Biochemist: An aspartate on a helix of the target meets both CDR1 and CDR2 of our nanobody. The target is the sulfur relay protein TusB from Photobacterium: MLHMIFSSPFQNRALQQCMAQLLPGDEILLLQDGVVAATAPGQLESVLTQGVAVYALDTDLLARGLAGRVVSEVEVIDHNRFVELTVCHPNCMKWA

The starting nanobody, numbered sequentially rather than by an antibody scheme, is: QVQLQESGGGLVQAGGSLRLSCAASERLSSSYRVGWFRQAPGREREFLAQITWFNGRAYYAESVKDRTTISRDNAKNTVYLEMNNLNADDTGIYFCAAKRGPRRVAEEYYSYWGQGTQVTVSS

Structural biologist: That aspartate is Asp58, and the site extends past Leu61 and Leu62, along residues 67 to 78, to Arg81 and Glu84. Every structure and outcome here comes from computation, not from experiment. Each mutant is built on, and compared with, the best design so far, the incumbent.

Biochemist: Take Thr52Ser in CDR2, where the threonine has no steady target contact. Does it damage binding?

Structural biologist: It doesn't; predicted binding improves greatly, and this becomes the incumbent. Serine makes no steady contact either, and the binder's Arg33 loses a hydrogen bond to the backbone of the target's Ser72. The contacts don't explain the gain; perhaps dropping a methyl group lets CDR2 settle better.

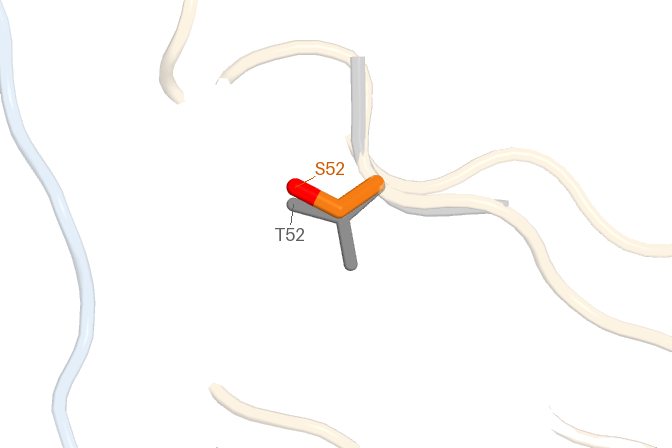
Thr52Ser, with the old side chain gray and the new one orange; target residues, blue in these close-ups, are too distant to appear. These views use one predicted model apiece and draw its polar contacts as dashes; a bond that most other predictions lack is treated as absent in the text.

Biochemist: Gly101 in CDR3 just grazes the target's Glu75. Is binding lower or higher after Gly101Tyr?

Structural biologist: Much lower, by prediction. No reliable pose emerges. The loop may need glycine's backbone freedom, or may simply lack room for a ring.

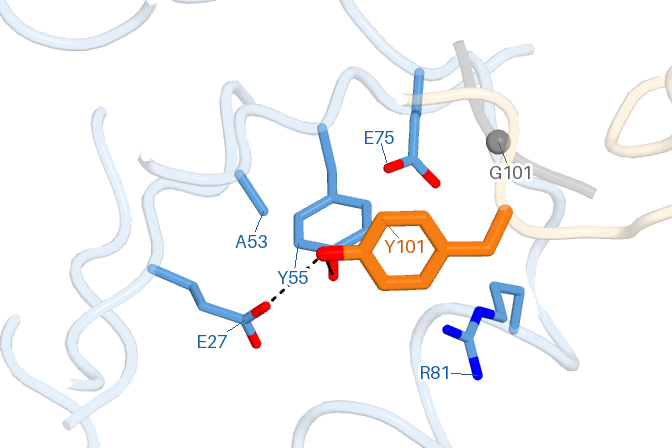
Gly101Tyr, with target residues including Tyr55, Glu75 and Arg81.

Biochemist: Lys99, also in CDR3, has no lasting contact with TusB. Is Lys99Tyr a stronger or weaker binder than the incumbent?

Structural biologist: A stronger one in the model, so we keep it. Tyrosine also stays off the target, but the binder's Pro102 now packs against the target's Glu75. The ring may help by supporting the loop's shape.

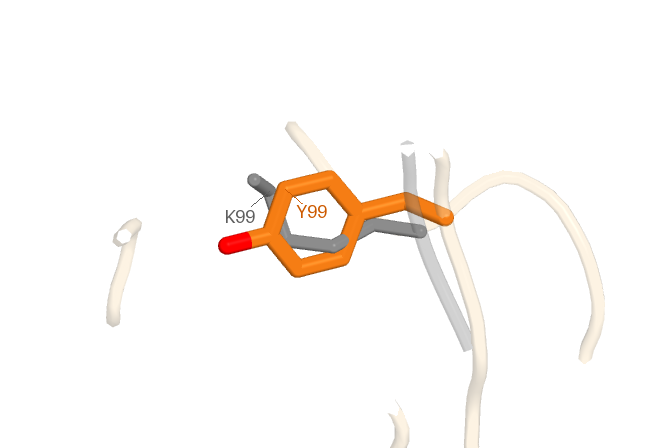
Lys99Tyr, with no target residue near enough to draw.

Biochemist: Ser31 in CDR1 hydrogen-bonds to the target backbone at Val76 and Asp78. Would Ser31Tyr outcompete the incumbent?

Structural biologist: No, it is predicted to lose badly. The nanobody finds no convincing placement. Serine lies close against the target's strand, where tyrosine probably cannot fit.

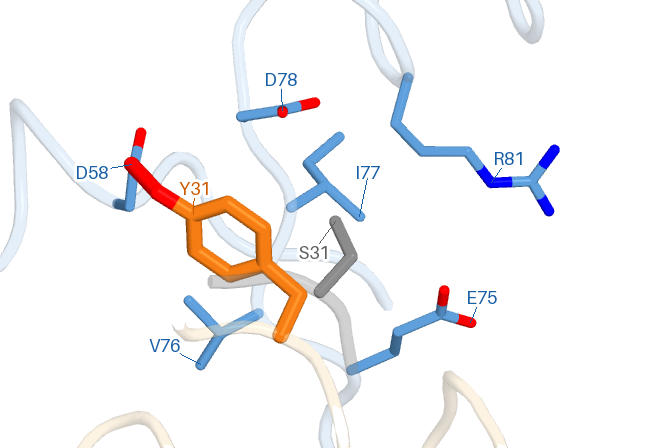
Ser31Tyr, with target residues including Glu75, Val76, Ile77 and Asp78.

Biochemist: Arg100 in CDR3 forms a salt bridge with the target's Glu84, but sits near its positive Arg81. Is complex formation favoured or disfavoured by Arg100Ala?

Structural biologist: Disfavoured, computationally. Alanine only brushes the target's Glu75, and the binder's Ser31 loses its bond to the Asp78 backbone. The salt bridge seems worth more than relief from the nearby like charge.

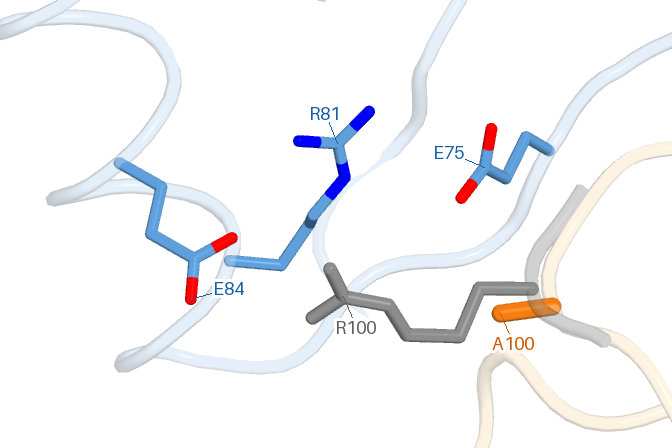
Arg100Ala, with the target's Glu75, Arg81 and Glu84.

Biochemist: Phe54 in CDR2 rests against the target's Asp58, Leu61, Leu62, Ala67 and Val76. Does Phe54Thr harm binding?

Structural biologist: It does; predicted binding suffers severely, and no dependable pose remains. The ring covers a largely hydrophobic patch between helices and strand, which a short, partly polar threonine presumably cannot fill.

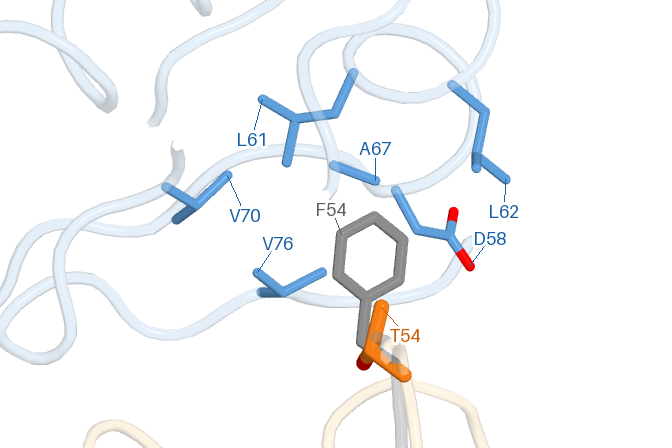
Phe54Thr laid onto the earlier design's pose, with target residues including Leu61, Leu62, Ala67 and Val76.

Biochemist: The binder's Ser52 has no steady target contact. Is binding lower or higher after the reversal, Ser52Thr?

Structural biologist: Lower, the prediction says. Threonine still stays clear of TusB. The binder gains hydrogen bonds from Ser31 to Glu75, Arg33 to the Ser72 backbone and Arg57 to the Val70 backbone, while losing Ser31's bond to Asp78 and Pro102's packing on Glu75. Extra hydrogen bonds need not mean a better design, and serine stays.

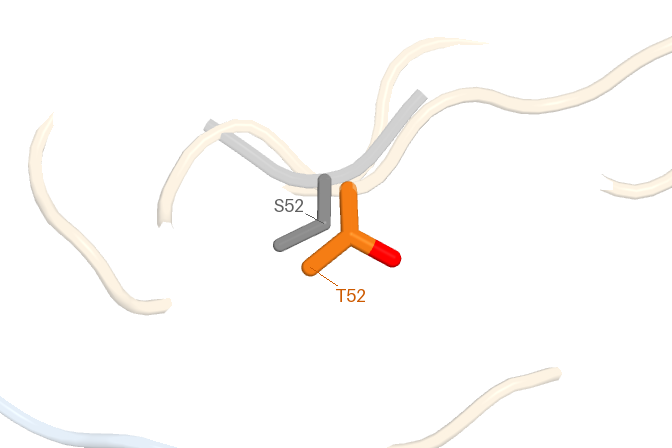
Ser52Thr, with no target residue within drawing range.

Biochemist: Pro102 in CDR3 lies against the target's Glu73 and Glu75. Which describes Pro102Gly better, a stronger binder or a weaker one?

Structural biologist: A weaker one, as modelled. Glycine merely skims target residues 72 to 75. The binder's Arg33 regains its Ser72 bond and Arg100 packs against Arg81, but Ser31 lets go of Asp78. Glycine probably offers too little surface and too much flexibility.

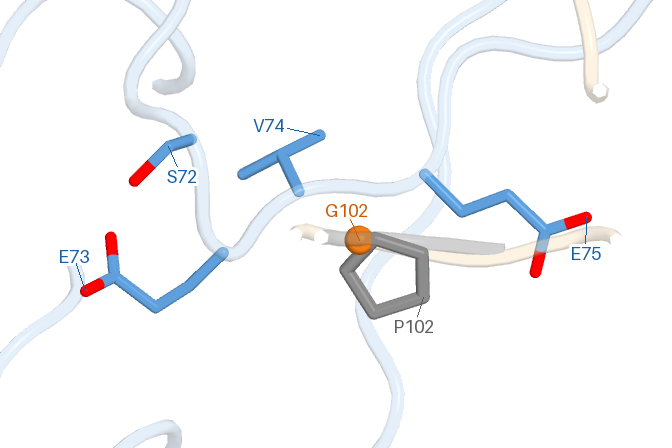
Pro102Gly, with the target's Ser72, Glu73, Val74 and Glu75.

Biochemist: Asn55 in CDR2 hydrogen-bonds to the backbone of the target's Ala67. Would Asn55Tyr beat the incumbent?

Structural biologist: No, it is expected to lose by a wide margin. Its position on the target becomes uncertain. Asparagine's short amide suits a nearby backbone group, whereas tyrosine likely overshoots it and crowds the helix.

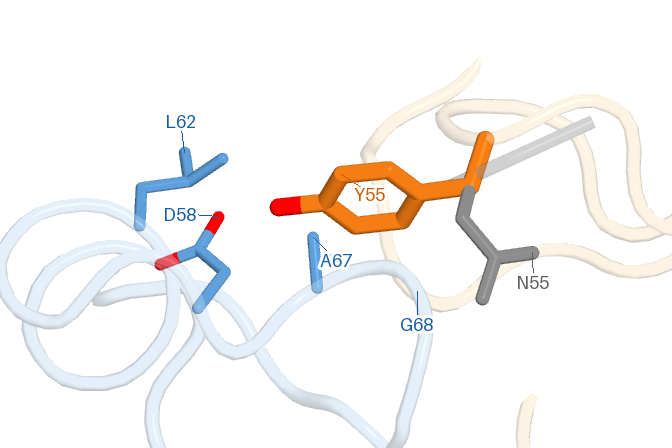
Asn55Tyr laid onto the earlier design's pose, with the target's Asp58, Leu62, Ala67 and Gly68.

Biochemist: Arg103 in CDR3 packs against the target's Ser72, and their backbones share a hydrogen bond. Does Arg103Ile favour or disfavour the complex?

Structural biologist: It is predicted to disfavour it. Isoleucine keeps both interactions, so the contacts leave this unexplained. Arginine's charge might suit the surroundings of the target's acidic Glu73, or a branched side chain might strain the loop.

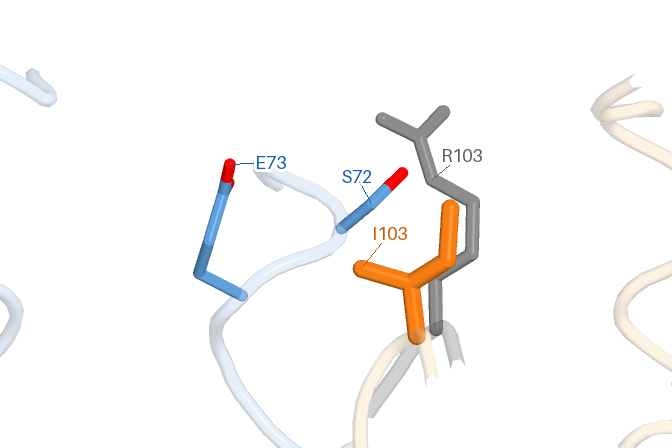
Arg103Ile, with the target's Ser72 and Glu73.

Biochemist: Back to the binder's Ser31, bonded to the target backbone at Val76 and Asp78. Does Ser31Ala damage binding?

Structural biologist: It doesn't; predicted binding is stable, though without a gain the incumbent stays. Alanine loses those bonds and lightly touches the target's Val76, Ile77 and Asp78. Taken with tyrosine, this suggests that small size matters more than the hydroxyl.

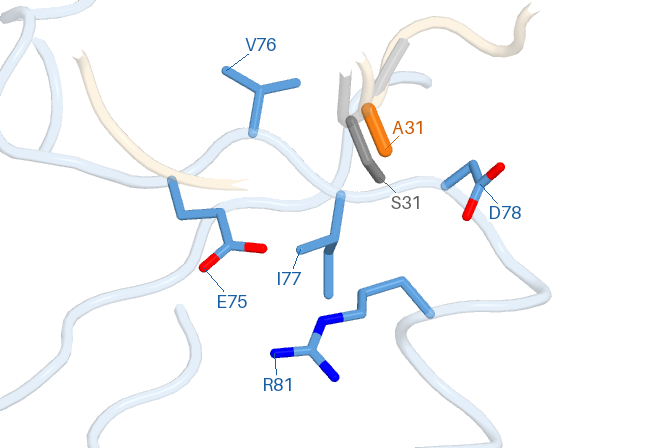
Ser31Ala, with target residues including Val76, Ile77 and Asp78.

Biochemist: And Pro102Ala, replacing the proline that lies on the target's Glu73 and Glu75? Lower binding or higher?

Structural biologist: Neither; it is computed to be essentially the same, and proline is retained. Alanine packs against the target's Glu73 and Val74. A methyl group apparently supplies enough of the surface or backbone restraint that glycine lacks.

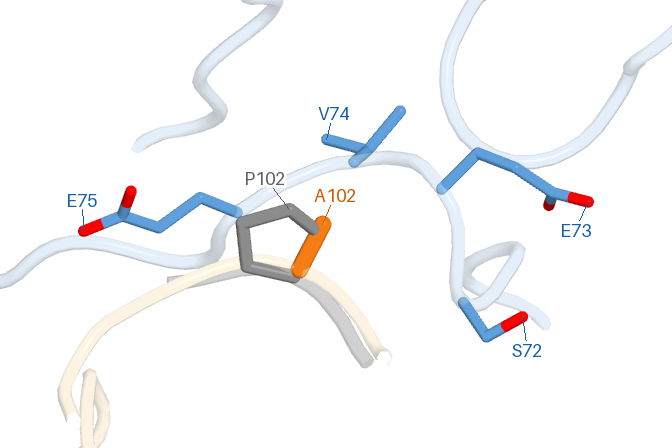
Pro102Ala, with target residues Ser72 through Glu75.

Biochemist: Ser29 in CDR1 makes only glancing contact with the target's Asp78. Is Ser29Thr a stronger or weaker binder?

Structural biologist: Stronger, by prediction, and it becomes the incumbent. Threonine's own contact is just as light, but the binder's Ser31 now packs against and hydrogen-bonds to Glu75, and pairs backbone to backbone with Val76. Ser31's bond to Asp78 and Pro102's packing on Glu75 disappear. The added methyl may seat CDR1 better along the target's strand.

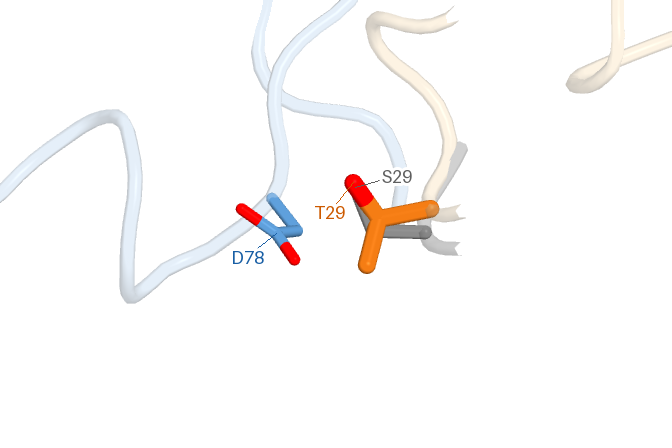
Ser29Thr, with the target's Asp78.

Biochemist: The binder's Pro102 now packs only against the target's Glu73. Would Pro102Leu outcompete this incumbent?

Structural biologist: No, the model puts it far behind. Leucine reaches the target's Glu73, Val74 and Glu75, and the binder's Thr29 gains a hydrogen bond to Asp78. But Ser31 loses its Glu75 contacts and its backbone pairing with Val76. Bulk in CDR3 seems to push CDR1 off the strand.

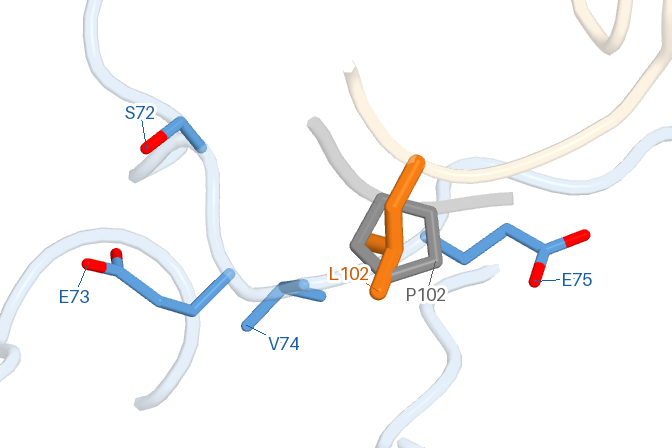
Pro102Leu, with the target's Ser72, Glu73, Val74 and Glu75.

Biochemist: Arg57 in CDR2 hydrogen-bonds to the backbone of the target's Gly68. Is complex formation favoured or disfavoured by Arg57Glu?

Structural biologist: Disfavoured, in the prediction. Glutamate scarcely reaches the target's Val70, and the binder's Ser31 stops packing against Glu75. Arginine can donate a hydrogen bond to a backbone carbonyl and glutamate cannot, which may account for it.

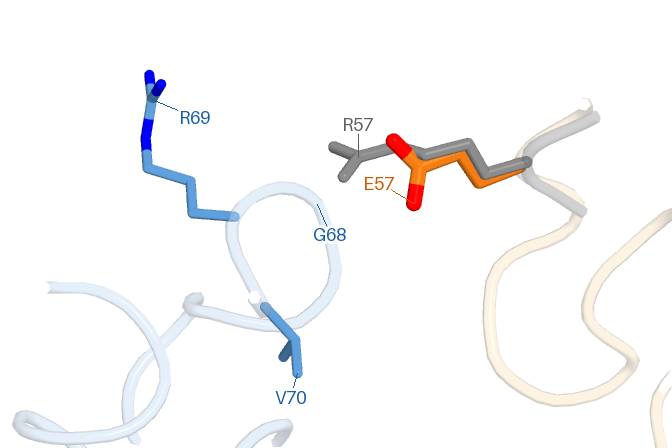
Arg57Glu, with the target's Gly68, Arg69 and Val70.

Biochemist: With Thr29 in place, the binder's Ser31 engages the target's Glu75 and the Val76 backbone. Does Ser31Tyr damage binding in this setting?

Structural biologist: It does; predicted binding again falls steeply, with no trustworthy pose. The adjusted CDR1 appears no more able to house a ring.

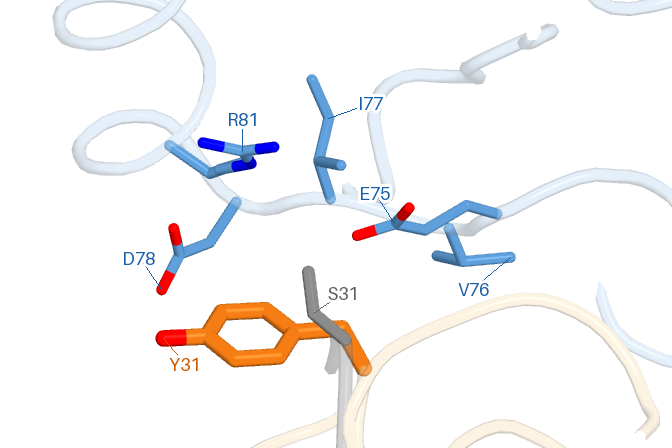
Ser31Tyr in the Thr29 design, with target residues including Glu75, Val76 and Asp78.

Biochemist: What about Pro102Tyr, where the proline rests on the target's Glu73? Is binding lower or higher?

Structural biologist: Far lower, as computed. Tyrosine packs against the target's Glu73 and Val74, as alanine does, but the binder's Ser31 loses the same Glu75 and Val76 interactions as with leucine. Again, excess size is the likely cause.

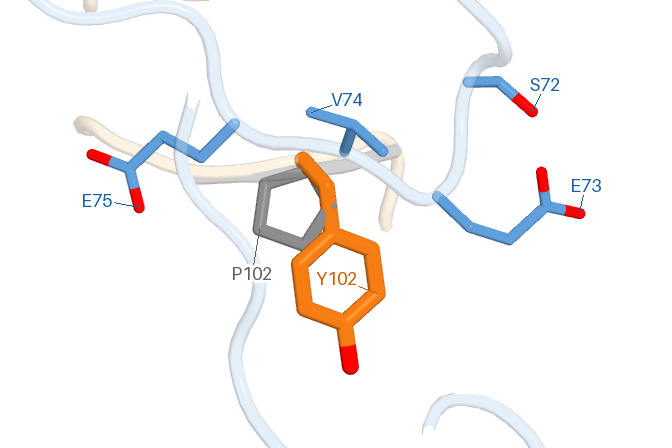
Pro102Tyr, with target residues Ser72 through Glu75.

Biochemist: Arg33 in CDR1 hardly touches the target's Ser72. Does Arg33Asn make a stronger binder or a weaker one?

Structural biologist: A much weaker one, by prediction. Asparagine has no steady target contact, and the binder's Ser31 loses its Glu75 packing and its backbone pairing with Val76. Arginine's faint contact can't explain so large a drop; it may brace the loops or offer charge to an acidic stretch of TusB.

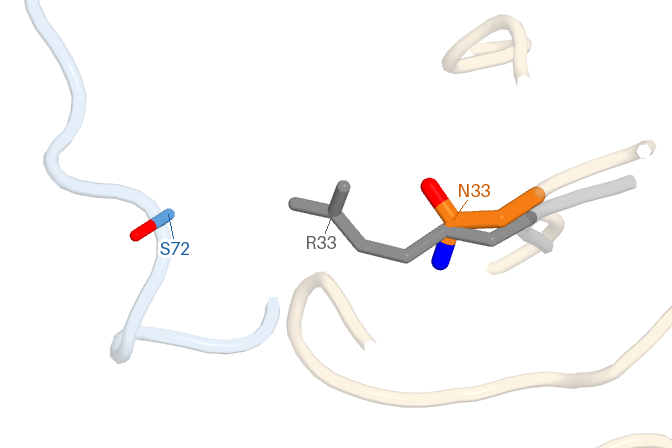
Arg33Asn, with the target's Ser72.

Biochemist: Which design comes out best overall?

Structural biologist: The Ser29Thr/Thr52Ser/Lys99Tyr mutant, which has a confidently modelled interface and is predicted to bind far better than the start. Its sequence is: QVQLQESGGGLVQAGGSLRLSCAASERLTSSYRVGWFRQAPGREREFLAQISWFNGRAYYAESVKDRTTISRDNAKNTVYLEMNNLNADDTGIYFCAAYRGPRRVAEEYYSYWGQGTQVTVSS

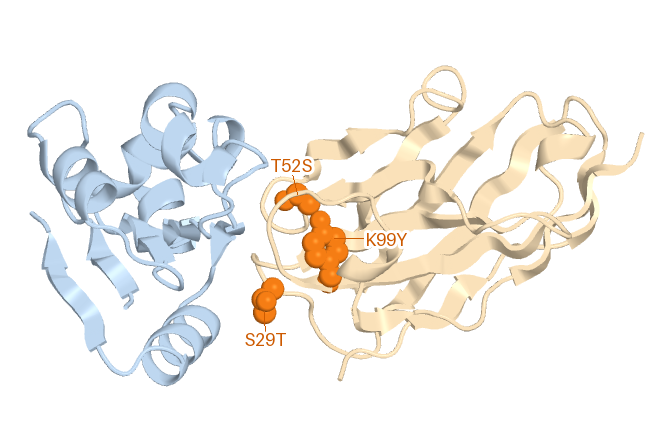
The whole final complex, with the target pale blue, the binder pale orange and the side chains that differ from the start as orange spheres.

Biochemist: So what does this target want from a binder?

Structural biologist: In CDR2, the predictions favour a large hydrophobic side chain, Phe54, on the patch around the target's Leu61, Leu62 and Val76, with Asn55 and Arg57 hydrogen-bonding to the backbone at Ala67 and Gly68. In CDR1, they favour a small residue at 31 beside the Glu75 and Val76 strand, and arginine at 33. The binder's Ser30 bonds to the target's Asp58, though no swap tests it.

In CDR3, they favour Arg100 paired with the target's Glu84, glycine at 101, proline or alanine at 102, and Arg103 against the target's Ser72. The modelled gains come from the binder's Thr29, Ser52 and Tyr99, which have little or no target contact and probably act through loop shape. Avoid tyrosine at binder positions 31, 55 and 101, bulk or glycine at 102, a small polar replacement for Phe54, and giving up the arginines at 33, 57, 100 and 103.